Side-chain variants of a helical minibinder against FabG

The starting design was a 94-residue helical minibinder modelled against a loop-rich surface of FabG, the 3-oxoacyl-[acyl-carrier-protein] reductase of Latilactobacillus. All structures and outcomes described here came from computational prediction, and none was measured in an experiment.

Target sequence: MKTALVTGSDKGLGFELVKNLSQNGWQVILGVRNLERGNQAISQLTSLGLTNLSLVQLDLMDEVSIKAAAVEIEQNHTQLSLLINNAGIPGKEYVGYETPIEDLKATMQVNFFGTYLLINQLTGLLHQNQGTIVNITVPTNANHLWNPLAYKTSKGAQNVMTTSLGISFEQQAQNILIYAIHPGIMSTDLNNNVTGPFVHSAEVVGKKIIQTILNKKHRSGDFVEIYHQIPDNALVRMLAKRFGPQD

Starting design: SKERLRNHVKNAERLLKEIKEMSDEEFAELVESGAIYALIHYFAEYGRHLFQSLEGDEDPEVIRLKERFREVMAAVIEAVNERIEEYLERKARQ

Predicted starting complex, target first:
């Protein structure tokens, strides 16, 4: 049976990705920082009749945790063929050049270094199984309305990693597909869960992502927009002057 | 930063008013250029960064601002939904 690892999967989009993969007949490993919340997520999923679930402790801040998770997966989940790197942190709000170095380091560690190490540790297994790596990301071109330094830098590094590793896998005859998905704008508690034509629930987004992964062909290095591209045109730049961050 | 959250809420309130009051032609321009998506994305994401920076803050004003932000952003999305439906109806007639 095909097996997937979804990081950051105890809540939100990651939880919905697990739910949809399990509903499509996959064995799914929940990679979570907090095992108690992970067990709660599994309990919710089993209450829906989904039973092909496993849990691994995975803290992207902690190299030892990452390596231990990879060993457990290699020993107990030999059919791993899909890695969805969904875990991430947004970083804190700062004027870009005032970002404390420690907040930048923490954001880079989770979104880039830890994610890379996980990929590095699982490359052999994914190669054996002709696997796929999907990085959940954001557009990182400069944007006058939305330019959070730590988050965009960390995701920018991740986006470059996606294309660079795609080339490396091809050149070294590794049977691994790697690409990125931008999920678009998701409705959350920040807007009282109101949805609309371009602001969707995590459930709707998660379903669309899994359908995209399972039902469409992709090439290494692809950057897949699930919904809408986010422009930085003259009108956006004018609106940034009117609505952008103020001290 | 509490001050930045206060300003973001005020800007969201201004956005709500503008979405409700702008002409059909102005709204169509925002949709067709994608600027409306950039605005909503920005307000949501900057709000998320601000909430992250103020996580666990028990200042009554911060709590009030967070609740107000949720309320205003819900209203913005609802207003945009209404204007999008009207826009699509106009395009269908053309």
């Amino acid at each position: 049976m095909k097996t997937a690892l979804v990081t950051g999967s105890d809540k939100g989009l990651g939880f919905e990705l697990v739910k949809n993969l399990s509903q499509n007949g996959w064995q799914v490993i929940l990679g979570v920082r907090n095992l108690e919340r992970g067990n709660q997520a599994i309990s919710q999923l089993t209450s829906l009749g989904l039973t092909n679930l496993s849990l691994v402790q995975l803290d992207l801040m902690d190299e030892v945790s990452i390596k231990a998770a990879a060993v457990e997966i290699e020993q107990n989940h030999t059919q791993l063929s899909l890695l969805i790197n969904n875990a991430g942190i947004p970083g804190k709000e700062y004027v870009g050049y005032e970002t404390p170095i420690e907040d930048l380091k923490a954001t880079m560690q989770v979104n880039f270094f830890g994610t890379y190490l996980l990929i590095n540790q699982l490359t052999g297994l994914l190669h054996q199984n002709q696997g796929t790596i999907v990085n959940i990301t954001v557009p990182t071109n400069a944007n006058h309305l939305w330019n959070p330094l730590a988050y965009k830098t960390s995701k920018g590094a991740q986006n470059v990693m996606t294309t660079s590793l795609g080339i490396s896998f091809e050149q070294q005859a590794q049977n691994i597909l790697i690409y990125a998905i931008h999920p678009g704008i998701m409705s959350t508690d920040l807007n009282n869960n109101v949805t609309g034509p371009f602001v969707h629930s995590a459930e709707v987004v998660g379903k669309k992502i899994i359908q995209t992964i399972l039902n469409k062909k992709h090439r290494s290095g692809d950057f897949v927009e699930i919904y809408h591209q986010i422009p930085d045109n003259a009108l956006v730049r004018m609106l940034a002057k009117r609505f952008g961050p103020q001290d | 930063s509490k001050e930045r959250l206060r300003n973001h809420v005020k800007n969201a309130e201004r956005l709500l008013k503008e979405i409700k009051e702008m002409s059909d032609e102005e709204f169509a321009e925002l949709v067709e250029s994608g600027a409306i998506y950039a605005l909503i994305h920005y307000f949501a994401e900057y709000g998320r960064h601000l909430f992250q920076s103020l996580e666990g803050d028990e200042d009554p004003e911060v709590i009030r601002l967070k609740e107000r932000f949720r309320e205003v952003m819900a209203a913005v999305i609802e207003a945009v939904n209404e204007r999008i439906e009207e826009y699509l109806e106009r395009k269908a007639r053309q």

The binder's third helix ran through the middle of the interface, from Tyr37 against target Phe198, past His41 and Tyr42 against target Trp146, to Tyr46 and His49 beside target Glu93. The first helix met target Glu93, Arg242 and Phe243, and the second touched target Asn233 and Leu235. The fourth followed the target loop from Asp189 to Phe198. Each round made one mutation in the parent, meaning the best design up to that point.

Round 1 changed binder Ile40 to Phe, and the variant was expected to bind about as well as the parent. From the third helix, isoleucine had rested against target Ile185 and Phe198, whereas phenylalanine kept only Phe198. The larger ring brought no evident advantage, and the starting design remained the parent.

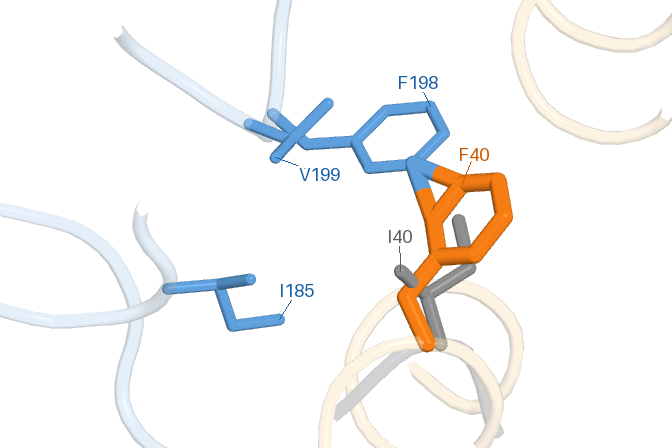
Binder Ile40 to Phe, with the old side chain in gray, the new one in orange, and target Ile185, Phe198 and Val199 in blue. In every panel, a dashed line is a polar contact in that particular model; the description keeps to bonds found in a majority of the models.

Round 2 changed binder Ile40 to Leu, giving what was expected to be a stronger binder. Like phenylalanine, leucine kept target Phe198 and gave up Ile185, so its own contacts did not explain the gain. Nearby, however, binder Tyr37 formed a hydrogen bond to the backbone of target Ile185. Leucine branches farther from the backbone than isoleucine and is smaller than phenylalanine, a shape that may have let this part of the helix settle better. Leu40 was carried forward.

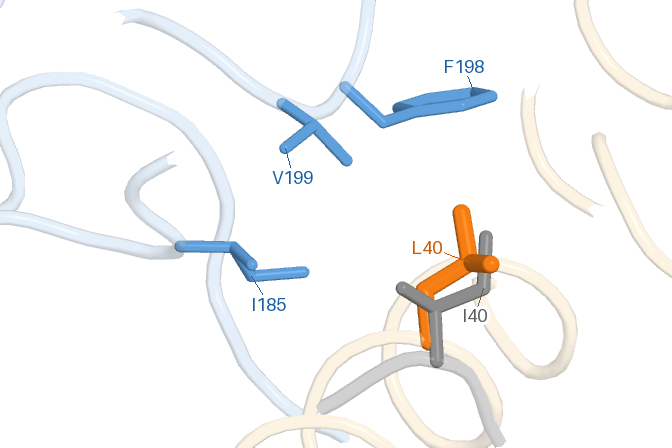
Binder Ile40 to Leu, shown with target Ile185, Phe198 and Val199.

In round 3, binder Ala44 to Leu was expected to strengthen binding. Alanine, one helical turn beyond position 40, had only grazed target Ile185 and Leu190. Leucine reached far enough to lie against target Asn191, probably filling spare room beside that loop. Binder Leu39 lost its contact with target Leu145, but the design with both Leu40 and Leu44 became the parent.

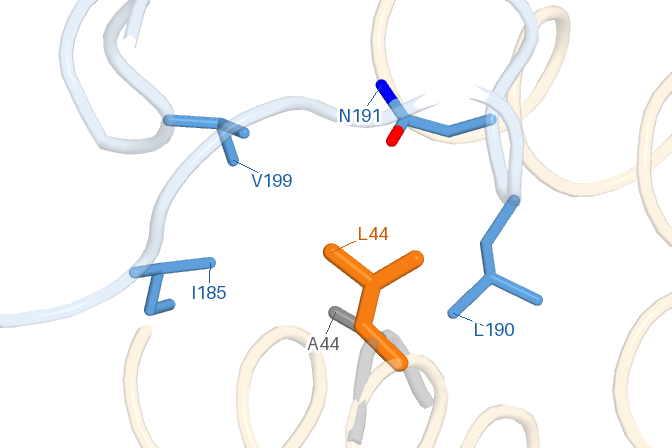
Binder Ala44 to Leu, with target Ile185, Leu190, Asn191 and Val199.

Binder Asn7 to Gly, in round 4, left the expected binding about the same. The first-helix asparagine had hydrogen-bonded to the backbone of target Gln246, while glycine made no lasting contact. That bond, close to the end of the target chain, apparently contributed little. The parent kept Asn7.

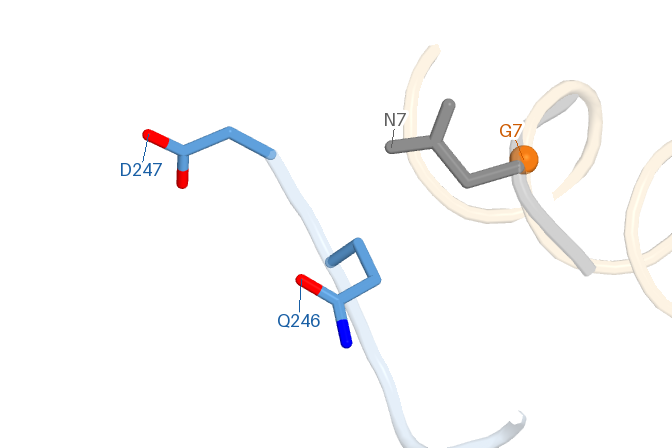
Binder Asn7 to Gly, beside target Gln246 and Asp247.

Round 5 changed binder Tyr46 to Arg, and the result was expected to be neither a stronger nor a weaker binder. Both side chains lay against target Glu93 and Pro245, but arginine replaced the hydrogen bond to Glu93 with salt bridges to target Glu93 and Asp247. Meanwhile, binder Arg4 lost its own bridge to Asp247, so the new charge may mostly have redistributed existing interactions. Tyr46 stayed.

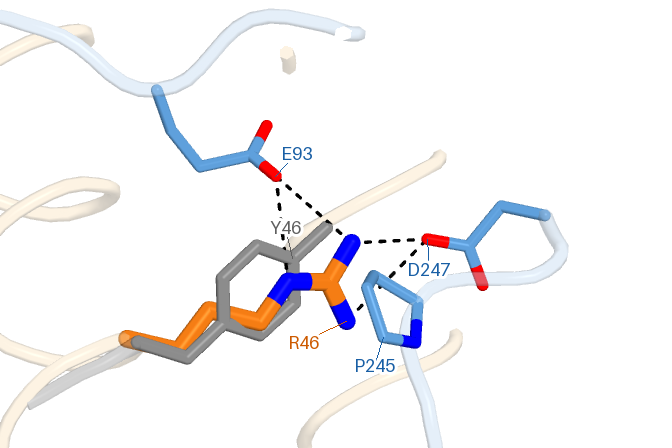
Binder Tyr46 to Arg, with target Glu93, Pro245 and Asp247.

With binder Ser1 to Asn in round 6, predicted binding was essentially unchanged. Either residue at the tip of the chain only brushed target Glu93. Binder Arg4 exchanged its salt bridge with that glutamate for a hydrogen bond to its backbone, and binder Tyr46 lost its hydrogen bond there, suggesting some latitude in this polar cluster. The mutation was not kept.

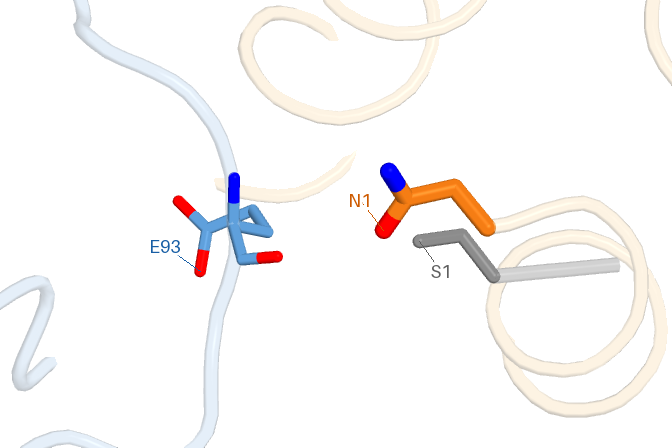
Binder Ser1 to Asn, shown with target Glu93.

Round 7, binder Arg70 to Leu, produced a design expected to be a weaker binder. From the fourth helix, arginine had lain against target Asp189 and Leu190, and leucine retained only Leu190. A shorter, uncharged side chain plausibly suited the acidic Asp189 less well. Contacts elsewhere also shifted, including the loss of one between binder His49 and target Tyr151, so the cost may not have been wholly local. The parent retained Arg70.

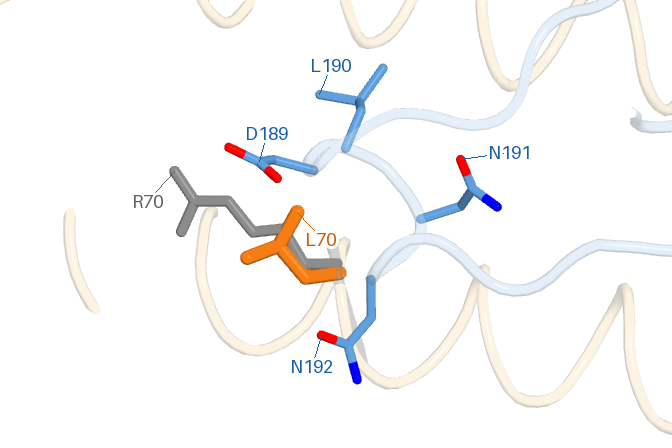
Binder Arg70 to Leu, alongside target Asp189, Leu190, Asn191 and Asn192.

Round 8 changed binder Ile84 to Phe and gave a variant expected to match the parent. The ring preserved the isoleucine's contact with target Phe198 and added target Pro197. There seemed to be room for an aromatic group on this part of the fourth helix, but no reward for it, and Ile84 remained.

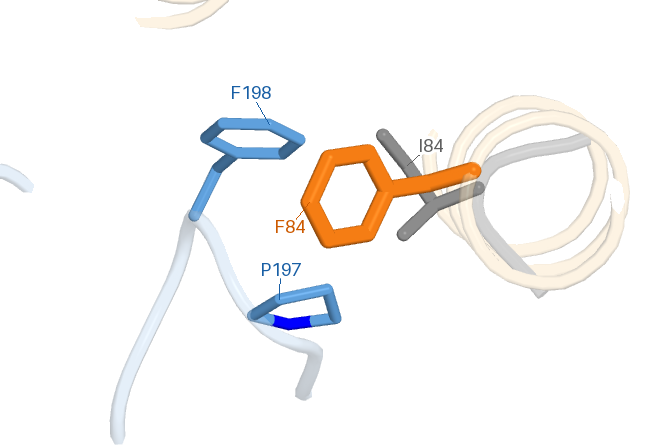
Binder Ile84 to Phe, next to target Pro197 and Phe198.

No real change in binding was expected from binder Glu18 to Asp in round 9. Aspartate, though a methylene shorter, maintained the salt bridge with target Arg242. Either acid could evidently reach this long, flexible partner, and the parent was unchanged.

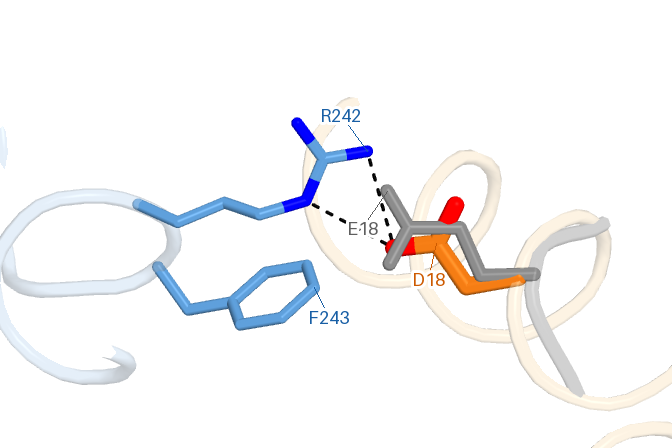
Binder Glu18 to Asp, with target Arg242 and Phe243.

In round 10, binder Arg70 to Lys was expected to give a comparable binder. Lysine held the arginine's contacts with target Asp189 and Leu190. Set beside the leucine result, this suggested that the position favored a long, positively charged side chain without needing arginine in particular, although length and charge were not tested separately. Arg70 stayed in place.

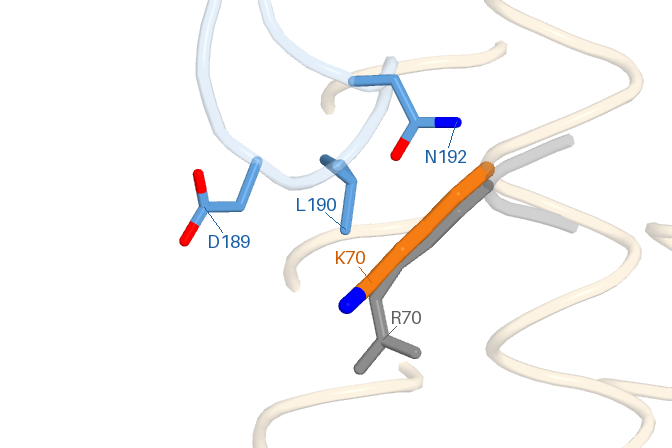
Binder Arg70 to Lys, shown with target Asp189, Leu190 and Asn192.

Round 11 changed binder Arg48 to Met, and the expected binding held level. Methionine rested against target Pro90 and Leu190 just as arginine had. Both partners are nonpolar, so this arginine probably contributed through its hydrocarbon stem more than its charge. Methionine was not carried forward.

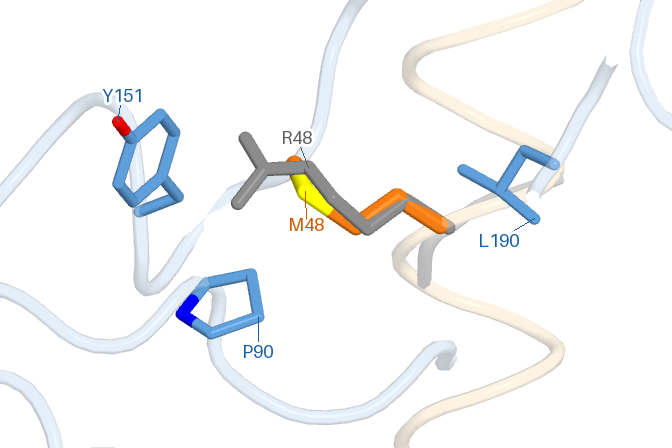
Binder Arg48 to Met, with target Pro90, Tyr151 and Leu190.

The variant of round 12, binder Leu39 to Val, was expected to bind much like the parent. Leucine had touched target Leu239, and valine touched target Leu145 instead. Trading one hydrophobic neighbor for another appeared to be an even exchange, and Leu39 was retained.

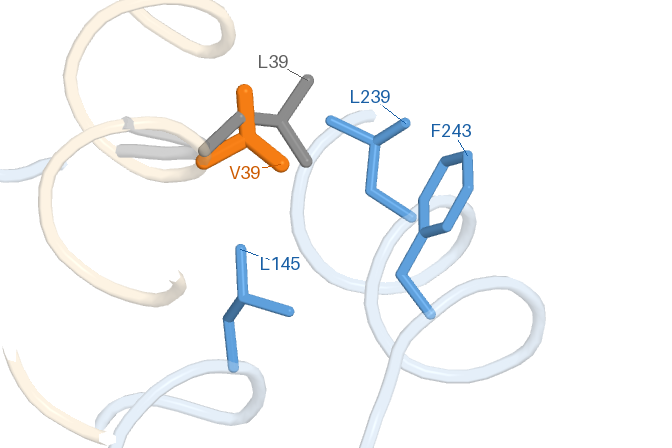
Binder Leu39 to Val, among target Leu145, Leu239 and Phe243.

Round 13 changed binder Ile77 to Tyr, and a weaker binder was expected. Tyrosine met the same target residues as isoleucine, Asn191, Val194 and Val199, so the partners alone did not explain the decline. Target Val194 did lose binder Ala74 and gain binder Glu78 as a neighbor, hinting that the bulkier, more polar ring shifted the fourth helix against the loop. The mutation was dropped.

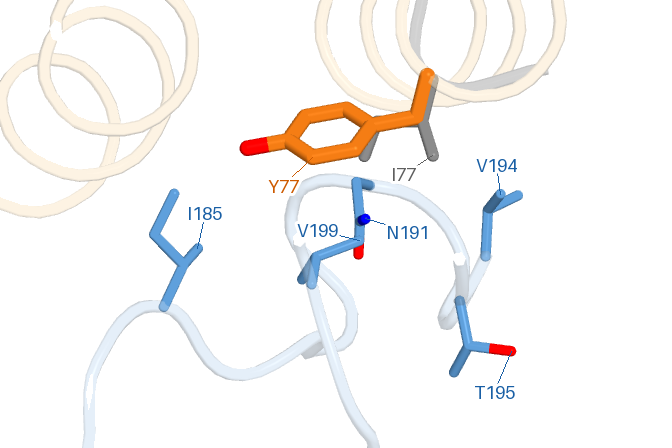
Binder Ile77 to Tyr, with target Ile185, Asn191, Val194, Thr195 and Val199.

Binder Leu50 to Pro, in round 14, was expected to make a far weaker binder. Leucine had leaned on target Glu93, which proline scarcely reached. Binder Arg48 also lost contact with target Pro90, and binder His49 lost its hydrogen bond to that residue's backbone. Proline lacks the amide hydrogen that a helix uses to hold its turns together, so it likely distorted this stretch and displaced its neighbors. The parent kept Leu50.

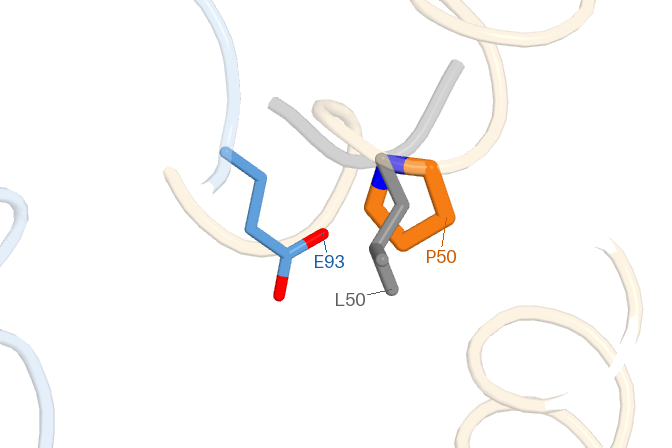
Binder Leu50 to Pro, beside target Glu93.

Round 15 changed binder Glu71 to Phe, with no appreciable difference in expected binding. Both side chains made only glancing contact with target Asn192. The position probably lay too far toward the edge of the interface for the swap of an acid for an aromatic ring to matter, and the mutation was not adopted.

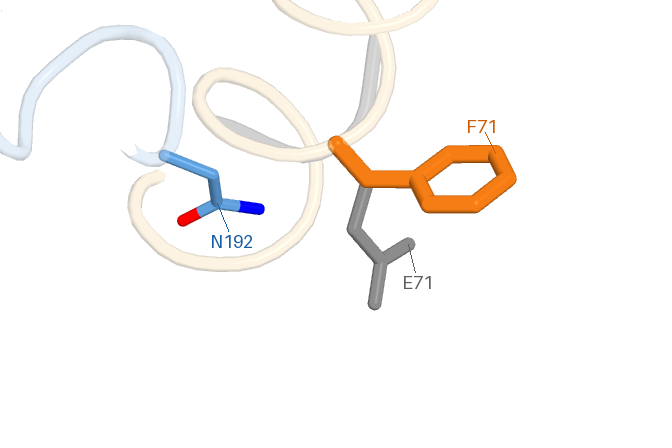
Binder Glu71 to Phe, shown with target Asn192.

The best design of the series was the one from round 3, combining Ile40 to Leu with Ala44 to Leu. It was expected to be a far stronger binder than the starting design, and its interface was predicted with confidence.

Final design: SKERLRNHVKNAERLLKEIKEMSDEEFAELVESGAIYALLHYFLEYGRHLFQSLEGDEDPEVIRLKERFREVMAAVIEAVNERIEEYLERKARQ

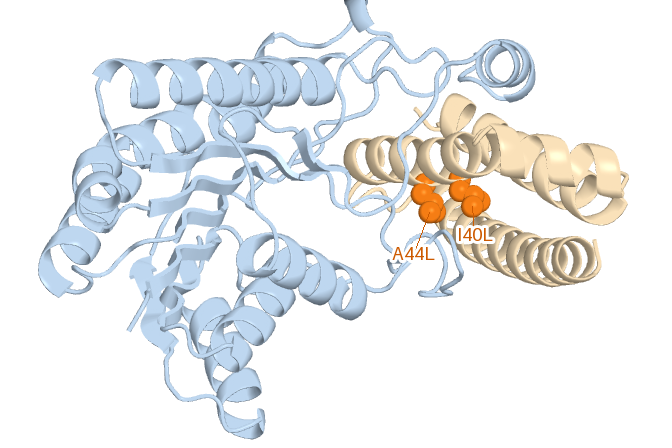
The whole final complex, with the target in pale blue, the binder in pale orange, and binder Leu40 and Leu44 as orange spheres.

Overall, the predictions favored an unbroken third helix carrying the center of the interface. Binder Tyr37, His41, Tyr42 and His49 placed rings against the target, and all but His41 also hydrogen-bonded to its backbone. These positions were never varied, so their importance was inferred from contacts alone. The direct comparisons favored leucine over isoleucine or phenylalanine at binder position 40, against target Phe198, and leucine over alanine at position 44, against target Asn191. On the fourth helix they favored arginine or lysine at position 70, beside target Asp189, and the compact isoleucine at position 77.

The models tolerated either acid at binder position 18, leucine or valine at 39, tyrosine or arginine at 46, and arginine or methionine at 48. Added aromatic bulk at 71 or 84 earned nothing, nor did the mutations at 1 and 7. The predictions argued against a shorter nonpolar residue at 70, a large polar ring at 77 and, most strongly, a proline at 50 within the central helix.